The target was an SGNH hydrolase-type esterase domain-containing protein from Fibrella.

Target sequence: MKNFLIAVAFLLGTATASLAQKADFEPEIAAFEAQPAPAANSIVFVGSSSIRVWNGLTEAFPGKTVVQRGFGGSEMNDAIKYIGRIIAHDRPKQILLYEGDNDIGQSNASARDVYARFTTFFALARKMAPSATITFISIKPSVARKQFLATQAEANRLIKTYLSGQKNASYIDVYTPMLDAGGQPRAELFQADGLHMNAQGYDLWKQIIGPALK

Starting binder sequence: DDDDIDDDDDEEILKEILKIIIEILFFIIEISEEDGDDSTEEVIKILEIVFELLLYFADIAFKSGDDELRDIIKEFLLFIQMIYMKVVDKR

Backbone model:
Amino acid sequence: MKNFLIAVAFLLGTATASLAQKADFEPEIAAFEAQPAPAANSIVFVGSSSIRVWNGLTEAFPGKTVVQRGFGGSEMNDAIKYIGRIIAHDRPKQILLYEGDNDIGQSNASARDVYARFTTFFALARKMAPSATITFISIKPSVARKQFLATQAEANRLIKTYLSGQKNASYIDVYTPMLDAGGQPRAELFQADGLHMNAQGYDLWKQIIGPALK
Amino acid sequence: DDDDIDDDDDEEILKEILKIIIEILFFIIEISEEDGDDSTEEVIKILEIVFELLLYFADIAFKSGDDELRDIIKEFLLFIQMIYMKVVDKR
């Protein structure tokens, strides 16, 4: 019995290694699980580096129990892989997702690729947390990724339209307020790399996101 | 020659791999009623590998325009996620 399972795992692992290439996020997810479980009905922010490096996120919204679950340079499929473990540990009343930026900017995913992956995320998160509000934070424009503005806008539009047809779901537009009057990313919201937000950028996000928290 | 690979061949390969995944899942269900401590970690590893493989094939099915196959793969992902969490809870 054990030797058969080992042989099957080895065979499947070899095929997966030849077909998929991903960073290992297991240490970060295990670190989340090592933390004390939050009170039930938490508000969980899941996402990539914009969530991971948001200093003061858990204190940013007075009177709300906010949990920070950003990990590495994750993409939508990484959030799909780990959302079940995050839900089981954190027991959220609201899940906010920020993903798709790296799918487009690192992996050159199309808007339709990001959209399809998001609908998979939504289905799994809904199944695992039937009563939770599922909220998408739109992909932000950034100076470093200004060549992707059209792709980001289209992915955001597709996801917004999808969510408008779903129960207990919402969409937060951070994309439009982060553009100047000429339709370019507001450079003053970003660190020197033009990708990660500075304190001014996060102050804007806090103002936009706060009213949508349950 | 270099066009020997087409969308129909990729889809048929995917269907064959899905059949193998189904057989693996039935096998895991059969053995899950044994003493779990001896095989629980191996089952967890197999489920993780199968989950990643299904995510990869979901992307392929979407790019091929086969929405029915993509929806089937999503149902498999939901099913495996439920089994995975139950096995993890037994650890």

All structures and changes in binding described here came from computation, not measurement.

## Variant 1: positions 31 and 50

Changing binder Ile31 to Val and Val50 to Met was predicted to be neutral. Neither original residue had a persistent contact. Val31 now met target Met1 and Met50 reached target Leu12, but these hydrophobic additions brought no evident advantage, and the starting design remained the parent.

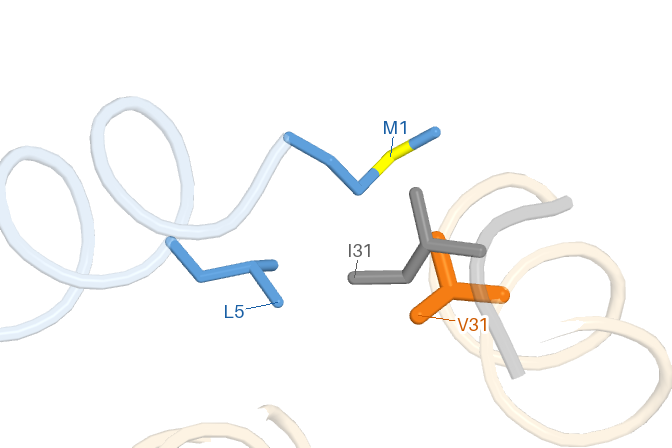
Ile31 to Val near target Met1 and Leu5, with the old side chain gray, the new one orange and target residues blue. In every panel, a dashed line is a polar contact in that particular model; the text goes by what most predictions agree on, which may be fewer bonds.

## Variant 2: position 46

Ile46 to Val was predicted to be harmless, though no improvement, and was not retained. Isoleucine had only grazed target Leu12, so losing that contact with the shorter valine probably cost little.

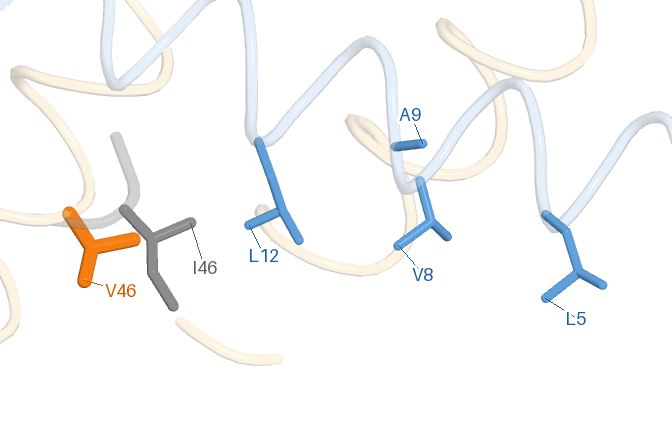
Ile46 to Val beside target Leu5, Val8, Ala9 and Leu12.

## Variant 3: position 55

The calculation disfavored Leu55 to Ala, and the parent was kept. Leucine, in the second helix, had rested against target Ile80, whereas the variant could not be placed reliably on the target. A methyl group was probably too small to maintain this hydrophobic contact.

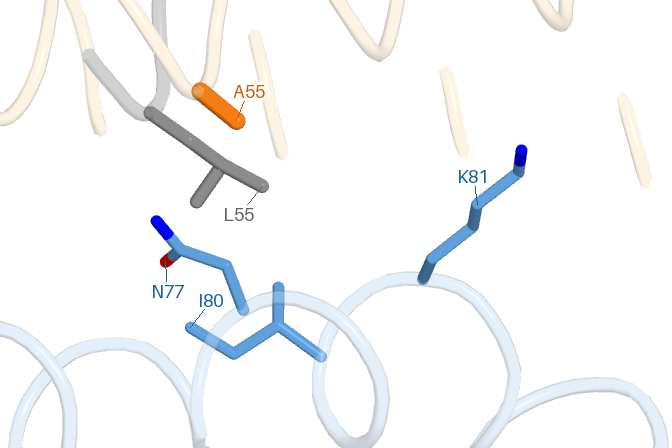
Leu55 to Ala beside target Asn77, Ile80 and Lys81.

## Variant 4: positions 27 and 57

Phe27 to Ile with Phe57 to Met had a neutral predicted effect and was not adopted. Position 27 lost its contact with target Phe4, while binder Ile20 gained one with Leu11, perhaps in compensation. Neither residue at position 57 engaged the target consistently.

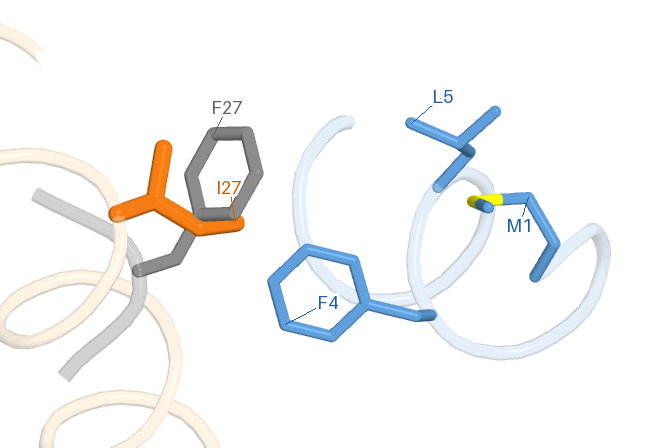
Phe27 to Ile near target Met1, Phe4 and Leu5.

## Variant 5: positions 52 and 78

Glu52 to Gln together with Leu78 to Phe was predicted to be beneficial, and this variant became the parent. Gln52 gave up a salt bridge to target Lys81, only brushing it and Lys22. In the third helix, Leu78 had contacted target Leu124 and Lys127; the larger ring lay against Lys127 and Met128. Binder Glu75 also gained a salt bridge to Lys127, and binder Gln81 hydrogen-bonded to the backbone of target Ile80 and Lys81. Better seating of this helix may have outweighed the lost charge pair, although neither substitution was tested alone.

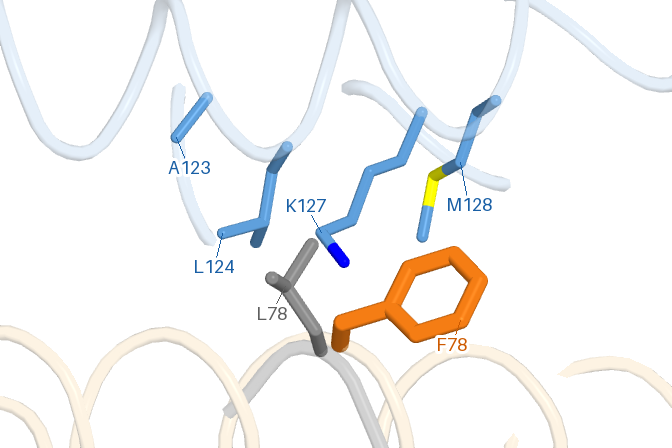
Leu78 to Phe beside target Ala123, Leu124, Lys127 and Met128.

## Variant 6: positions 59 and 77

The calculation favored Asp59 to Glu combined with Leu77 to Ile, and both were carried forward. Glu59 preserved the salt bridge to target Arg117 and also lay along its side chain, despite approaching the like-charged Asp113. Ile77 touched target Leu124 more lightly than leucine had, but binder Phe78 and Gln81 now engaged that residue. Elsewhere, Ile49 gained target Thr16, while Phe62 lost Arg112 and Arg70 lost a hydrogen bond to Thr119. Glutamate's longer reach may have helped, but the shifts were too widespread to credit one substitution.

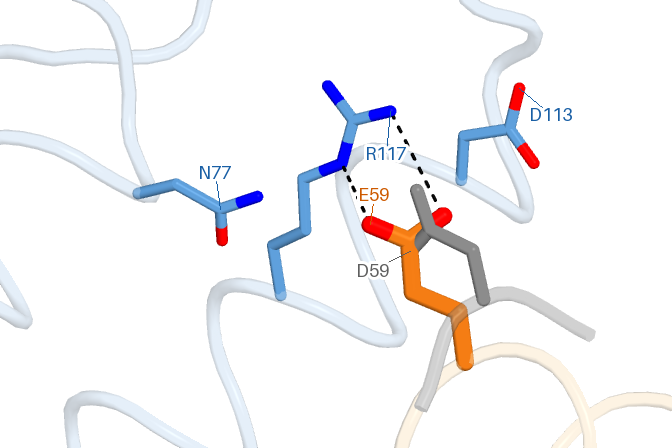
Asp59 to Glu near target Asn77, Asp113 and Arg117.

## Variant 7: positions 27 and 78

Phe27 to Tyr with Phe78 to Trp was predicted to be neutral, leaving the parent in place. Tyr27 lost target Phe4 and Leu5, although binder Ile20 took up Phe4. Trp78 retained target Leu124 and Lys127 but not Met128, and binder Ile49 left Thr16. Position 78 thus seemed to tolerate a larger aromatic ring.

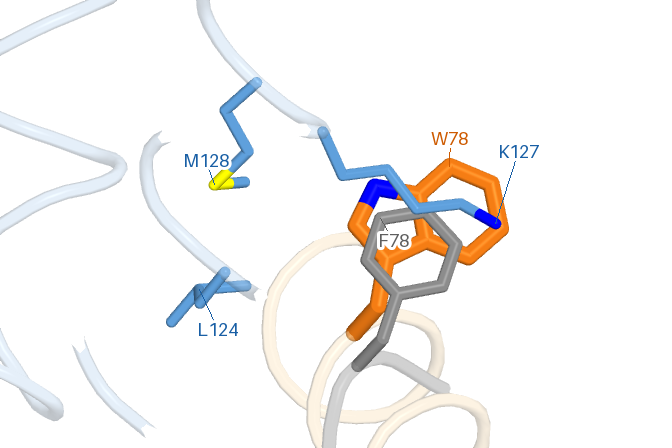
Phe78 to Trp beside target Leu124, Lys127 and Met128.

## Variant 8: positions 78 and 91

Phe78 to Leu with Arg91 to Met was predicted to be strongly deleterious and was discarded. No dependable binding geometry emerged. In the parent, Phe78 spanned target Leu124, Lys127 and Met128, and the terminal Arg91 formed a salt bridge with Glu26 despite the nearby Arg85. Either the ring or the charge could have mattered, although leucine had been compatible with a modelled interface in the starting design.

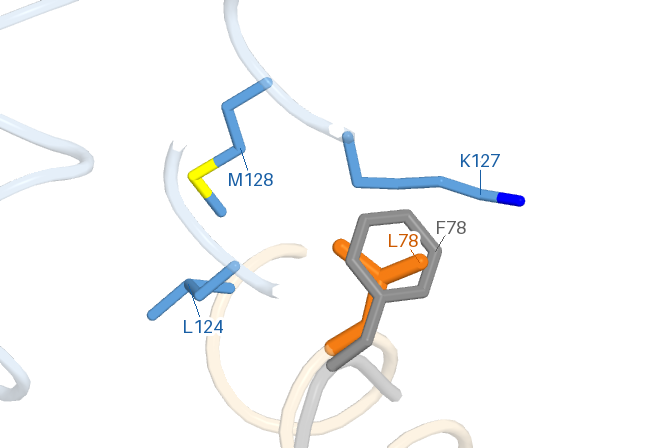
Phe78 to Leu beside target Leu124, Lys127 and Met128.

## Variant 9: positions 59 and 84

The calculation heavily disfavored Glu59 to Asp with Tyr84 to Val, and neither was kept. The binder's placement became uncertain. Tyr84 had leaned on and hydrogen-bonded to target Arg85, whereas valine is short and has no side-chain hydrogen-bonding group. Since Asp59 had paired with target Arg117 earlier, losing the tyrosine was a plausible but unisolated cause.

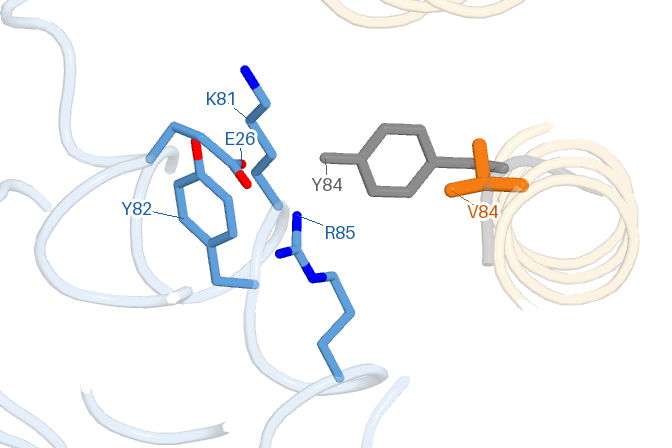
Tyr84 to Val near target Glu26, Lys81, Tyr82 and Arg85, with the variant laid onto the parent's pose.

## Variant 10: position 74

Lys74 to Tyr was predicted to be helpful and gave a new parent. Lysine had hydrogen-bonded to target Thr119 and contacted Thr120. Tyrosine preserved both interactions, added a hydrogen bond to the Thr120 backbone and extended to Ala123. Binder Leu53, Phe62 and Ile77 also settled against target Leu11, Thr119 and Leu124, respectively. A broad ring bearing a hydroxyl probably suited this patch of small, partly polar residues better than a flexible charged chain.

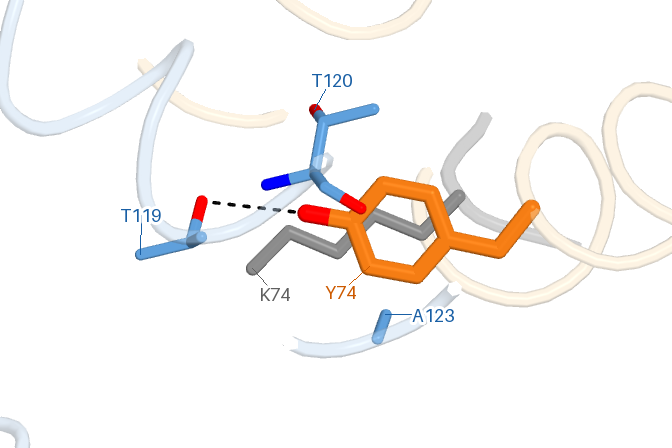
Lys74 to Tyr beside target Thr119, Thr120 and Ala123.

## Variant 11: position 51

Phe51 to Trp was predicted to be harmful and was set aside. Both rings lay against target Ile80 and Lys81, so the contacts did not explain the result. The bulkier indole may have fitted less comfortably.

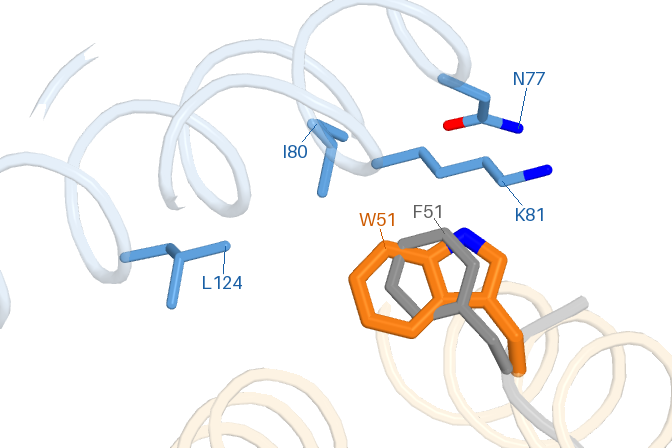
Phe51 to Trp beside target Asn77, Ile80, Lys81 and Leu124.

## Variant 12: positions 58 and 81

Ala58 to Val with Gln81 to Phe was disfavored by the calculation, so the parent stood. Position 58 skimmed target Thr120 in both designs. Binder Phe81 kept target Leu124 and added Gly84 and Met128, but could not reproduce glutamine's hydrogen bond to the Lys81 backbone. The Glu75 salt bridge to target Lys127 and the Ile77 contact with Leu124 also disappeared, suggesting that added bulk had unsettled the third helix.

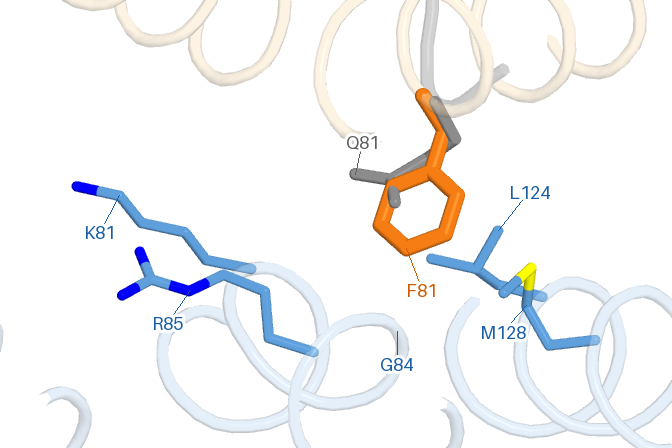
Gln81 to Phe near target Lys81, Gly84, Arg85, Leu124 and Met128, with the parent laid onto the new pose.

## Variant 13: positions 48 and 53

Predicted to be deleterious, Glu48 to Gln with Leu53 to Ile was not retained. Gln48 still touched target Lys81 but lost the salt bridge to it and the contact with Leu19. Ile53 met target Leu11 as leucine had. The missing charge seemed the likelier cause, although hydrogen bonds around target Thr119 and Thr120 also rearranged.

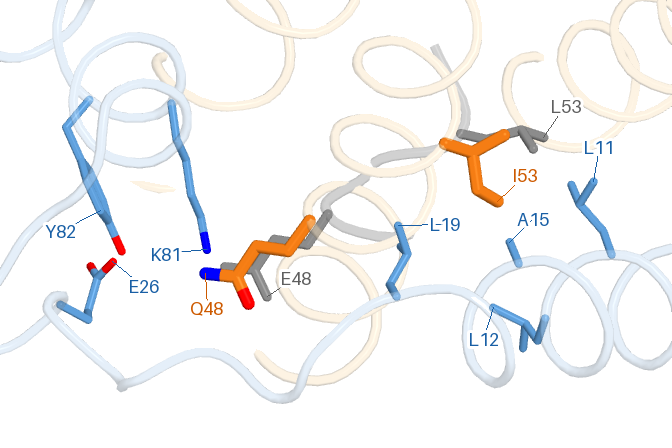
Glu48 to Gln and Leu53 to Ile near target Leu11, Leu19, Glu26 and Lys81.

## Variant 14: positions 51 and 52

Phe51 to Lys with Gln52 to Arg was predicted to be very harmful and was dropped. Lys51 replaced the ring's contacts with target Ile80 and Lys81 by a hydrogen bond to the Lys81 backbone. Arg52 reached target Leu19, whereas glutamine had grazed Ala15. Binder Leu55 lost target Asn77, and binder Gln81 lost its backbone hydrogen bond. Positive charges near target Lys81 and the loss of hydrophobic cover may both have contributed.

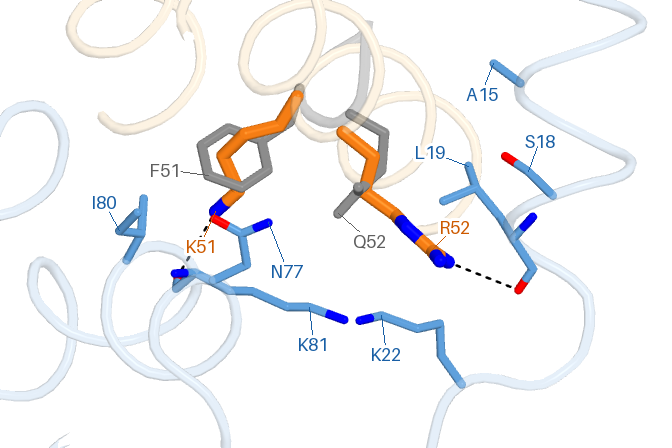
Phe51 to Lys and Gln52 to Arg near target Ala15, Leu19, Ile80 and Lys81.

## Variant 15: positions 48 and 62

The calculation strongly disfavored Glu48 to Gln combined with Phe62 to Lys, and the parent was unchanged. No reliable complex was obtained. The pair removed both the charge that paired with target Lys81 and the ring covering Tyr115, Ala116 and Thr119, probably weakening separate anchors along the second helix.

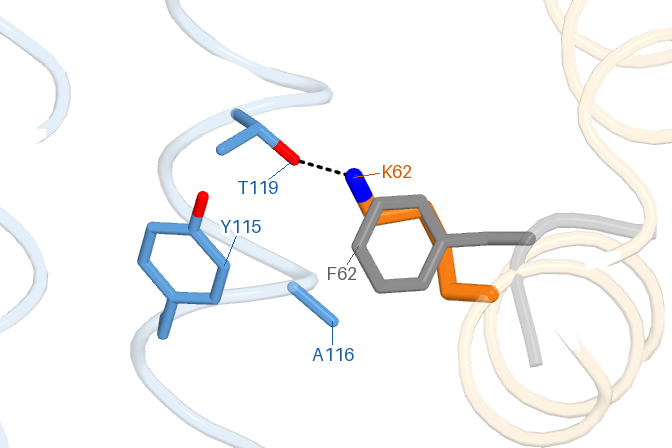
Phe62 to Lys beside target Tyr115, Ala116 and Thr119.

## Variant 16: positions 62 and 85

Phe62 to Lys with Met85 to Leu was predicted to be harmful and was not adopted. Lys62 reached the same target residues as phenylalanine, perhaps with a poorer hydrophobic fit. Binder Leu85 retained target Gly84 and Arg85 but lost Met128, and Leu53 left Leu11. The penalty was milder than in variant 15, consistent with a contribution from Glu48, although the accompanying substitutions differed.

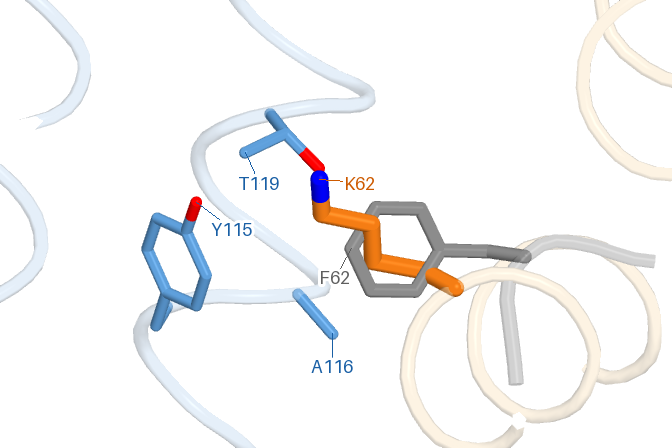
Phe62 to Lys near target Tyr115, Ala116 and Thr119.

## The final design and the target's preferences

Variant 10 was the best design overall, combining Glu52 to Gln, Asp59 to Glu, Lys74 to Tyr, Leu77 to Ile and Leu78 to Phe. The calculation favored it greatly over the starting design and modelled its interface with confidence.

Final binder sequence: DDDDIDDDDDEEILKEILKIIIEILFFIIEISEEDGDDSTEEVIKILEIVFQLLLYFAEIAFKSGDDELRDIIYEFIFFIQMIYMKVVDKR

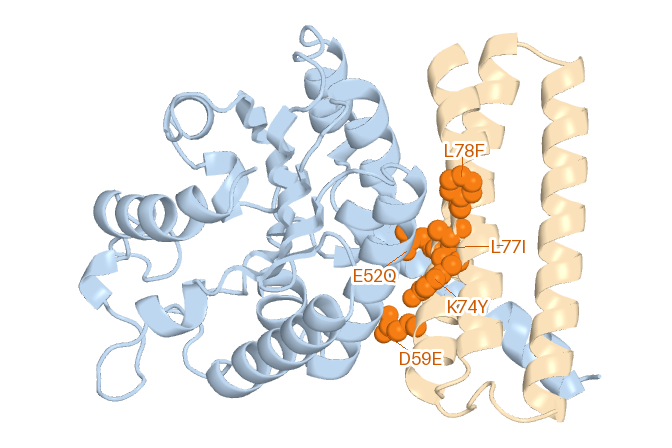
The final complex, with the target pale blue, the binder pale orange and side chains differing from the start as orange spheres.

The predictions favored an interface carried mainly by the binder's second and third helices. Single substitutions gave the clearest guidance: Leu55 rather than alanine and Phe51 rather than tryptophan against target Ile80, and Tyr74 rather than lysine against Thr119, Thr120 and Ala123. Paired substitutions suggested keeping aromatic rings at binder position 62, over target Tyr115 and Ala116, and at 78, over Leu124, Lys127 and Met128. They also supported polar partners around these hydrophobic patches: binder Glu48 for target Lys81, Glu59 for Arg117, Gln81 for the Lys81 backbone, Tyr84 for Arg85 and Arg91 for Glu26.

Changes at binder positions 27, 31, 46, 50 and 57, mostly near the target's N-terminal helix, made little predicted difference. The calculations argued against shrinking the central hydrophobic anchors, replacing their rings with lysine, placing positive charge near target Lys81, or trading salt bridges and hydrogen bonds for bulk alone.